Substitutions in a minibinder against a diatom gamma-glutamylcyclotransferase

Target, a putative gamma-glutamylcyclotransferase from Phaeodactylum tricornutum: MPHSLFVYGTLMAPEVVKTLIGRVPPSMPAILKGYIRHPVIGHVFPGLIKCRDDNVCTEGLMYHELDYKEMRVLDWFEDVEYTRTNIEVQLVGDDSLNIETTQVYVWTNPGSDLDVAKSWVYREFRENRLDWYLKNTVKPCRHGLDELNY

Starting binder, 72 residues: SRREQIGKLRAWLETKNAELERILRERGEAAAAEFVRAIADELTSAERASVLFVGKRQPLFQAMFYEYVVLQ

Modelled complex:
Amino acid sequence: MPHSLFVYGTLMAPEVVKTLIGRVPPSMPAILKGYIRHPVIGHVFPGLIKCRDDNVCTEGLMYHELDYKEMRVLDWFEDVEYTRTNIEVQLVGDDSLNIETTQVYVWTNPGSDLDVAKSWVYREFRENRLDWYLKNTVKPCRHGLDELNY
Amino acid sequence: SRREQIGKLRAWLETKNAELERILRERGEAAAAEFVRAIADELTSAERASVLFVGKRQPLFQAMFYEYVVLQ
């Protein structure tokens, strides 16, 4: 069965997803209510946590048509720091109120690792951190996955 | 468990990353490369893959390990 995944962080960059799973899946802009993302202290990537204020939104992309092997790769990449959790997102750009059930990686490590005073900003990551992240984190992780026959 | 094993590997990597930072600062890149190669010589191929995979929270070690052990 195909899977879908809402992404809000570094997986929004097509270069990252392509490096990890070999292609860029189809995507739609989406909004996740009741969650907020913050930078992980000392790192270029964010963590997402549930927020008491349902008016708080996190924007992102819903990838769809992911297969089981691709999801295994992404699960290994997100490691034990995130838990893949069922959620509903609102699709952007439709005339109708399109609510889709999908999954998201939620931060499960201590909240003290997150800089809760800051927001994680995708454009800032893309312009200032992406090339470094690809070279120093993503490509090495892909090589490790290849060695483990993922 | 996999979670317990990953936690031990992360703690180990944290100590190795700190040592690598000191070596790089005090003795330069060639000494740092020698350090990561020496570590790699003591690891199985599965352990090397795990280091590359789990090491994203220790990006200096991950990047130097990749460059000087994997890419050569």
């Amino acid at each position: 069965m195909p899977h879908s995944l809402f992404v809000y962080g570094t997986l929004m960059a097509p270069e990252v997803v392509k490096t990890l799973i070999g292609r860029v899946p189809p995507s739609m802009p989406a909004i996740l209510k009741g969650y907020i993302r913050h930078p992980v202290i000392g790192h270029v990537f964010p963590g997402l946590i549930k927020c008491r204020d349902d008016n708080v939104c996190t924007e992102g992309l819903m990838y769809h048509e992911l297969d089981y092997k691709e999801m295994r790769v992404l699960d290994w990449f997100e490691d034990v720091e995130y838990t893949r959790t069922n959620i509903e997102v609102q699709l952007v750009g439709d005339d109708s109120l399109n609510i889709e059930t999908t999954q998201v990686y939620v931060w499960t490590n201590p909240g003290s690792d997150l800089d809760v005073a800051k927001s994680w900003v995708y454009r800032e990551f893309r312009e200032n951190r992406l090339d470094w992240y690809l070279k120093n984190t993503v490509k090495p992780c892909r090589h490790g996955l290849d060695e483990l026959n993922y | 468990s996999r979670r317990e094993q990953i936690g031990k590997l992360r703690a180990w990597l944290e100590t190795k990353n700190a040592e690598l930072e000191r070596i790089l600062r005090e003795r330069g890149e060639a000494a740092a490369a020698e350090f990561v190669r020496a570590i790699a010589d003591e690891l199985t191929s599965a352990e090397r893959a795990s280091v590359l995979f789990v090491g994203k929270r220790q990006p200096l070690f991950q990047a130097m390990f990749y460059e000087y052990v994997v890419l050569q």

The site spans a helical stretch of the target from Trp132 to Leu148, a segment from Trp76 to Glu81 that mixes aromatic and acidic side chains, and a loop carrying His43. The binder lays helices 3 and 4 mainly against the first, while helix 1 and the loop after helix 3 reach the second. All structures and binding outcomes here are computational predictions, and none has been measured.

1. L52I, F53H and Q62E alter binder residues that rest on the target: Leu52 on Pro140 and His143, Phe53 on Trp76 and Leu145, and Gln62 on Pro140. The design ranks lower than the start and has no reliable pose. More polar side chains may suit these greasy surfaces poorly, though the three effects cannot be separated.

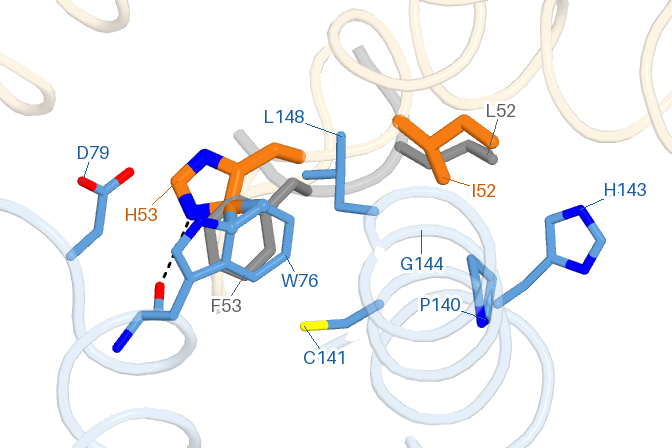
F53H and L52I near the target's Trp76, Pro140 and His143, with old side chains gray, new ones orange and target residues blue. Only one of the repeated predictions is pictured each time, with dashes for its possible hydrogen bonds; the text follows the consensus of the predictions, so the two can differ.

2. A49Y and V70Q replace Ala49, which sits against the target's Gly144, Glu147 and Leu148, and Val70, which touches His143. The pair ranks lower, and the binder's placement becomes uncertain. An alanine facing a glycine suggests closely approaching helices with little room for tyrosine, but Gln70 could also be responsible.

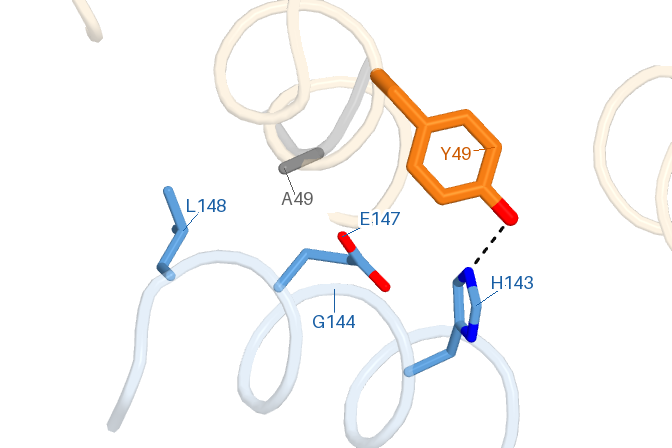
A49Y beside the target's Gly144, Glu147 and Leu148.

3. A49Q changes only the helix 3 alanine facing the target's Gly144. It ranks lower too, again without a dependable pose. This time the loss belongs to position 49, and crowding would account for both glutamine and tyrosine.

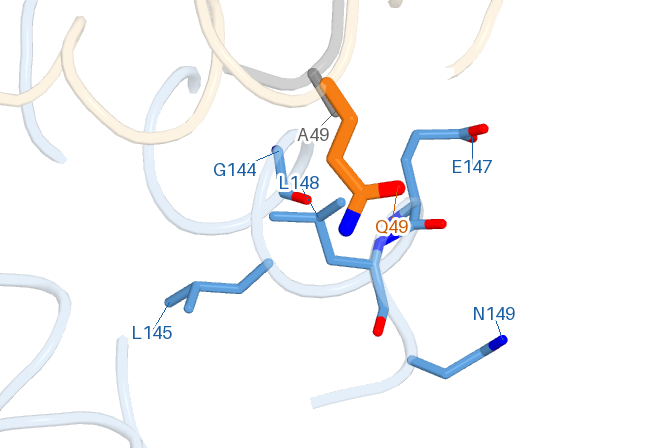
A49Q, overlaid on the earlier design's pose, near the target's Gly144, Glu147 and Leu148.

4. Y66N and V70T act on binder helix 4, where Tyr66 covers the target's Pro140 and His143, and Val70 also meets His143. The result ranks lower, with no trustworthy arrangement of the complex. Losing an aromatic ring and trading a methyl for a hydroxyl probably strips nonpolar cover from those target rings.

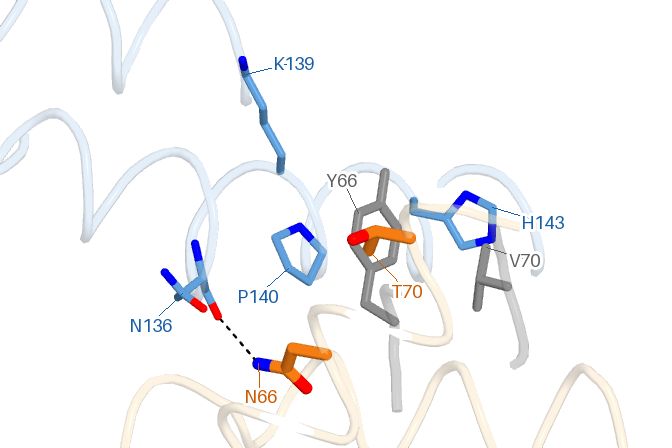
Y66N and V70T opposite the target's Pro140 and His143.

5. V54L and Q62L replace Val54, which only grazes the target's Asp79, and Gln62, which lies on Pro140. This design ranks higher and becomes the best so far. Both leucines keep those partners. The binder's Lys56 gains contacts with the target's Phe45 and Thr137, and its Pro59 with His43, while its Arg10 leaves Glu81. Leucine plausibly suits a proline ring better than glutamine does, although Leu54 may contribute.

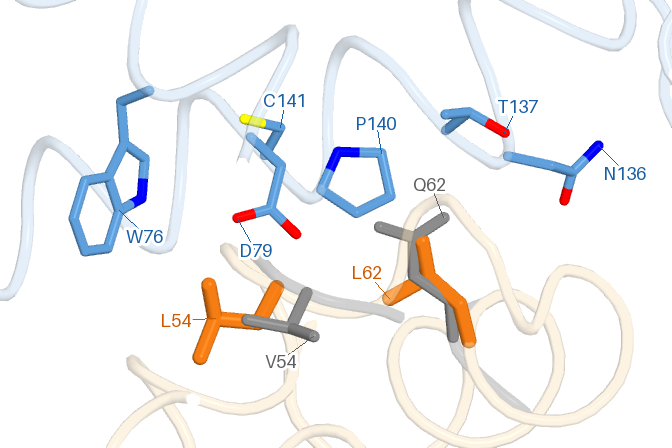
Q62L and V54L near the target's Pro140, Thr137, Trp76 and Asp79.

6. I6M and K56N change Ile6, currently without a steady partner, and the loop residue Lys56, which lies along the target's Phe45, Phe77 and Thr137 and forms a salt bridge with Glu78. The design ranks far lower than design 5 and finds no convincing pose. Asparagine has neither lysine's long aliphatic stem nor its charge, making K56N the likelier cause.

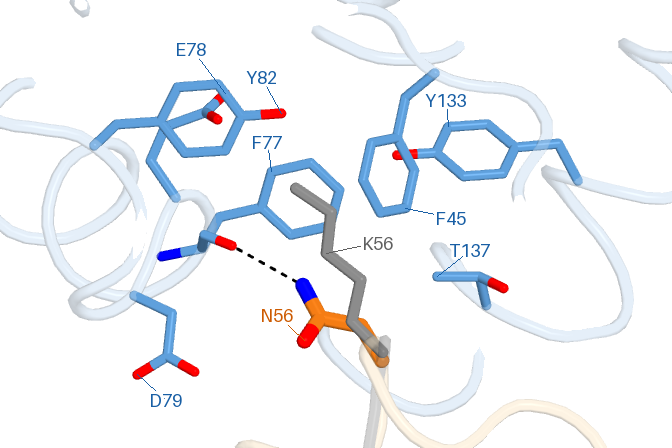
K56N among the target's Phe45, Phe77, Glu78 and Thr137.

7. L54W and L62A enlarge the leucine that brushes the target's Asp79 and shrink the one on Pro140. Together they rank far lower, and the docking is left unresolved. Alanine may leave Pro140 uncovered, tryptophan may crowd the edge of the site, or both.

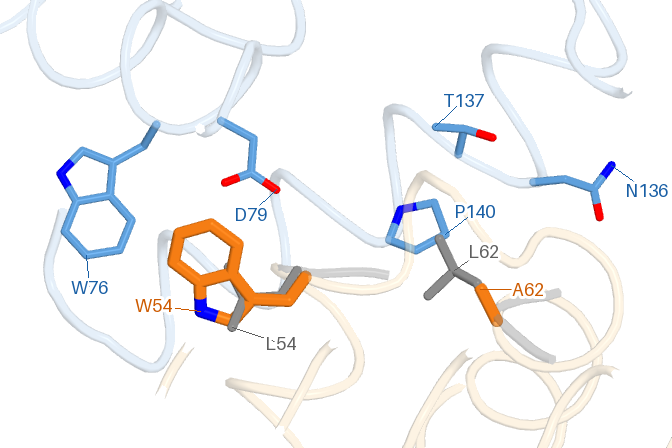
L54W and L62A near the target's Trp76, Asp79 and Pro140.

8. F53V swaps out the helix 3 phenylalanine that now contacts the target's Trp76, Gly144, Leu145 and Leu148. The design ranks far higher and replaces design 5 as the best so far. Val53 gives up Leu148 but keeps the other partners. The phenyl ring was probably too bulky here, and a compact hydrophobic group may let the helix seat more comfortably.

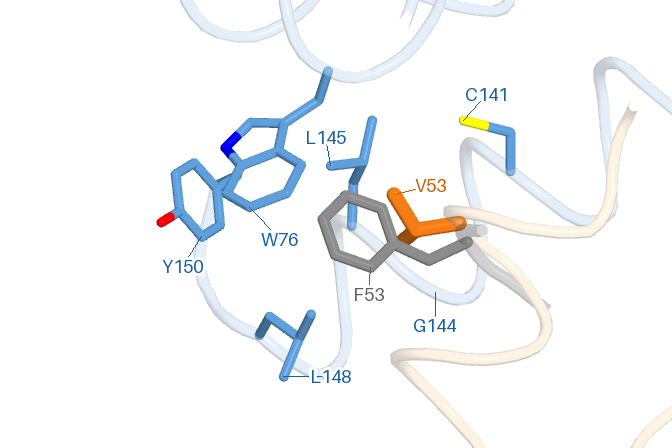
F53V among the target's Trp76, Gly144, Leu145 and Leu148.

9. I6V and S50P shorten Ile6, which in design 8 leans on the target's Trp76, and replace Ser50, which skims Leu148. This combination ranks far lower, with no credible pose. Proline removes a backbone hydrogen-bond donor and could distort helix 3, while valine may fall short of Trp76.

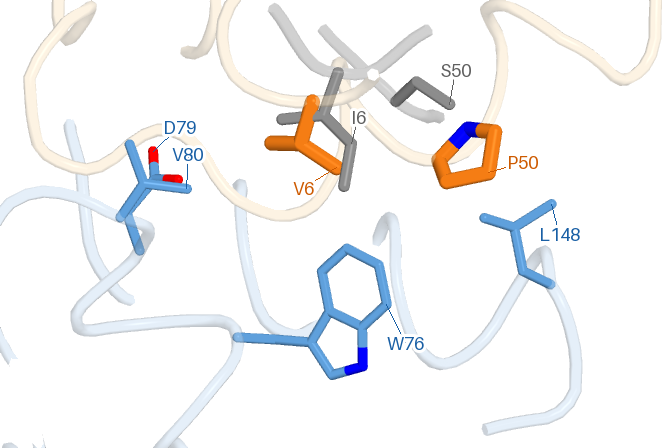
I6V and S50P near the target's Trp76, Val80 and Leu148.

10. S45K and A63P replace Ser45, which has no persistent target contact, and Ala63, which rests on the target's Asn136. The design ranks higher, so both are carried forward. Lys45 forms a salt bridge with the target's Glu147 and Pro63 stays on Asn136, while the binder's Tyr66 loses a contact with Lys139. The charge pair may help, as may a rigid proline early in helix 4, where helices accommodate it more readily.

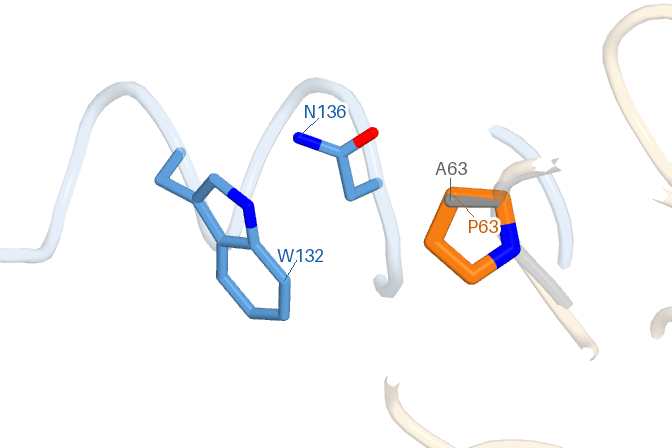
A63P beside the target's Trp132 and Asn136.

11. R2E, L52W and P63N come together. Arg2 touches the target's Trp76 and lies near its like-charged Arg72, Leu52 sits on Pro140, His143 and Gly144, and Pro63 meets Asn136. The design ranks far lower than design 10. Trp52 adds a hydrogen bond to Glu147 and Asn63 one to Asn136, but Glu2 has no steady partner, the Lys45 salt bridge goes, and the binder's Ala49 and Val53 both leave Gly144. The indole may be wedging the helices apart, at a cost the new hydrogen bonds do not repay.

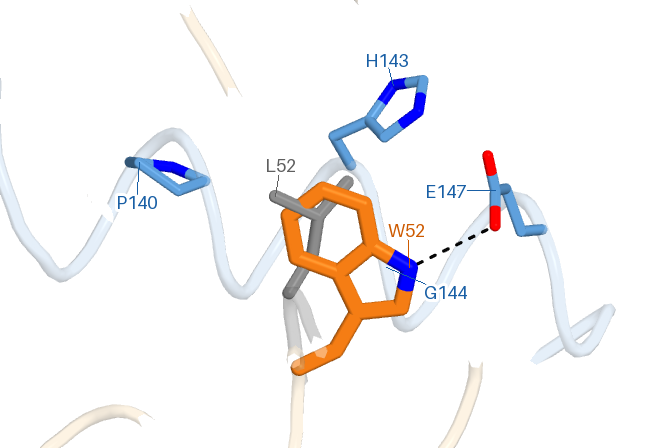
L52W against the target's Pro140, His143, Gly144 and Glu147.

12. S50Y puts an aromatic ring in place of the serine that lightly touches the target's Leu148. On its own it ranks far lower, and no pose can be trusted. Despite its slight contact, this helix 3 position apparently lacks room for so large a side chain.

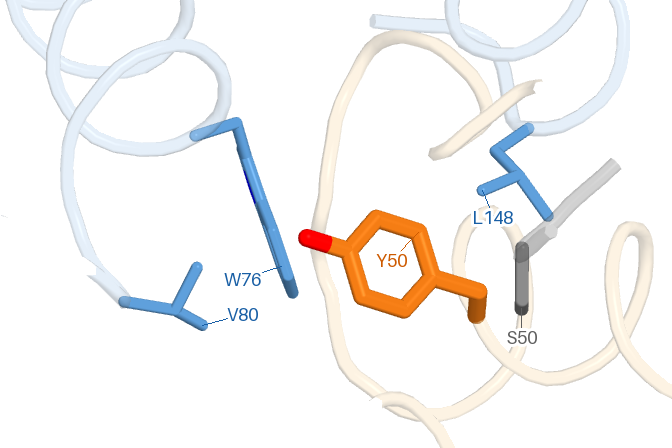
S50Y, overlaid on the earlier design's pose, near the target's Trp76, Val80 and Leu148.

13. N17G, L24F and Q58H change two helix 1 residues with no steady target contact and a loop glutamine that grazes the target's His43. The design ranks higher and takes over as the best so far. Gly17 and Phe24 make no lasting contact either, and His58 remains marginal. The binder's Leu62 gains the target's Thr137, while its Arg2 leaves Trp76 and its Lys45 loses the salt bridge to Glu147. These contacts do not explain the gain.

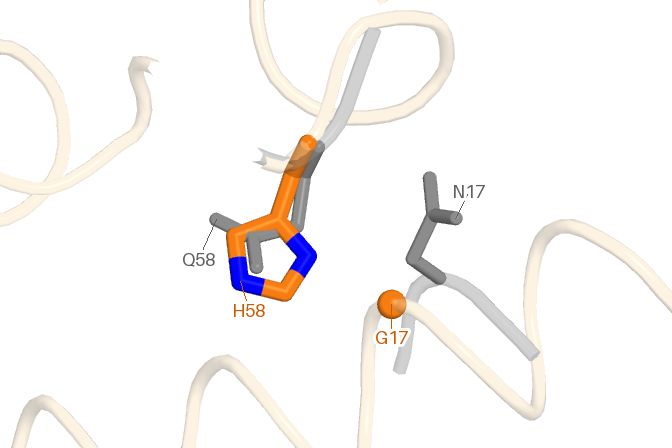
Q58H and N17G, with no target residue close enough to be drawn.

14. L52M and P63S replace the leucine on the target's Pro140, His143 and Gly144 and the proline on Asn136. Against design 13, the pair ranks lower. Ser63 keeps Asn136, but Met52 loses Pro140, and the binder's Tyr66 loses a hydrogen bond to His143. Both new residues are more flexible, which may loosen the fit around these target rings.

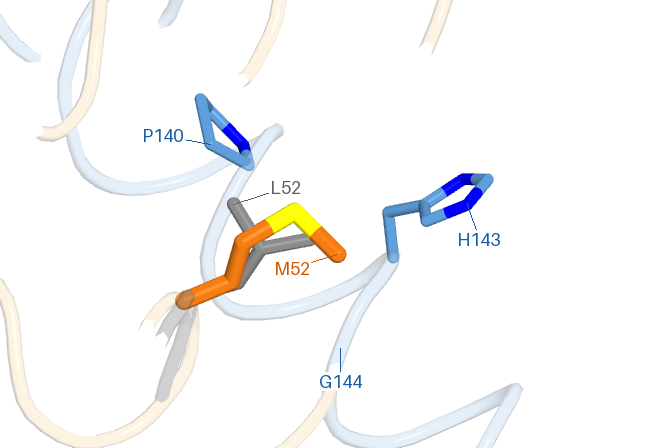
L52M next to the target's Pro140, His143 and Gly144.

15. A46I and L54M alter Ala46, at the fringe of the target's Leu148, and Leu54, which by now rests on Trp76. The design ranks far lower and cannot be placed with confidence. Isoleucine may crowd this face of helix 3, or methionine may fit Trp76 less well than leucine.

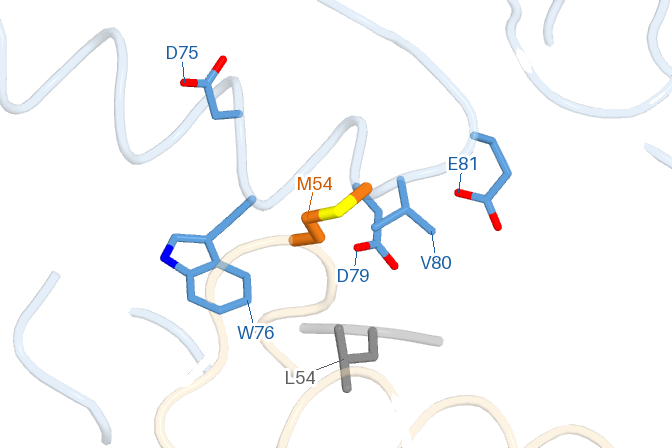
L54M, overlaid on the earlier design's pose, near the target's Trp76, Asp79 and Val80.

16. V53P replaces the valine lodged against the target's Trp76, Gly144 and Leu145. It ranks lower. Pro53 keeps those partners, but the binder's Ala49 slips off Gly144 and its Tyr66 no longer hydrogen-bonds to His143. Small size is evidently not enough, and proline probably disturbs the backbone of helix 3.

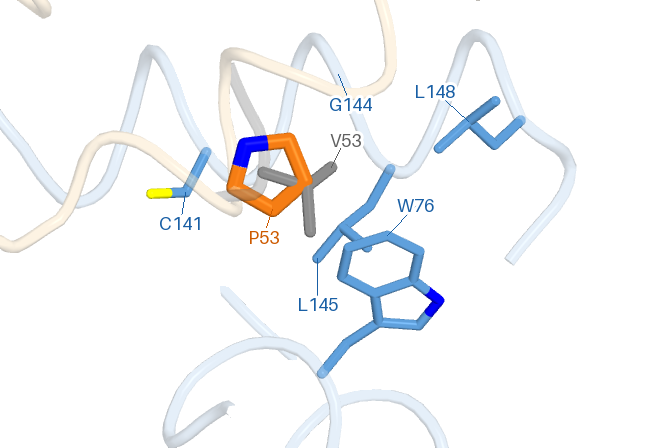
V53P among the target's Trp76, Gly144 and Leu145.

Design 13 is the best overall, ranking far higher than the start with a confidently predicted interface. It carries N17G, L24F, S45K, F53V, V54L, Q58H, Q62L and A63P.

Final sequence: SRREQIGKLRAWLETKGAELERIFRERGEAAAAEFVRAIADELTKAERASVLVLGKRHPLFLPMFYEYVVLQ

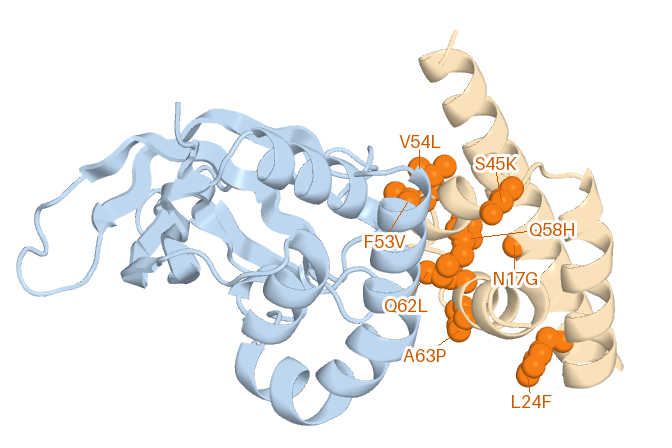
The final complex, with the target pale blue, the binder pale orange and side chains that differ from the start as orange spheres.

The predictions favor a close, compact fit of binder helix 3 against the target's Gly144, Leu145 and Leu148. Single substitutions give the clearest evidence: alanine over glutamine at 49, serine over tyrosine at 50, and valine over both phenylalanine and proline at 53.

Around this core they favor nonpolar cover, though the evidence comes from combined substitutions. The binder's Leu52, Leu62, Tyr66 and Val70 cover the target's Pro140 and His143, its Pro63 rests on Asn136, and its Ile6 and Leu54 meet Trp76. The acidic segment is matched by long, positive side chains: the binder's Lys56 pairs with Glu78, and its Arg10 and Arg57, neither of them varied, pair with Asp79 and with Glu81 and Asp113, respectively. The salt bridge from Lys45 to the target's Glu147 appears dispensable.

For predicted binding, the things to avoid are added bulk on the contact face of helix 3, proline within that helix, small or polar replacements over the target's Pro140 and His143, a short neutral residue at binder position 56, and hydrogen bonds gained at the expense of the close approach to Gly144.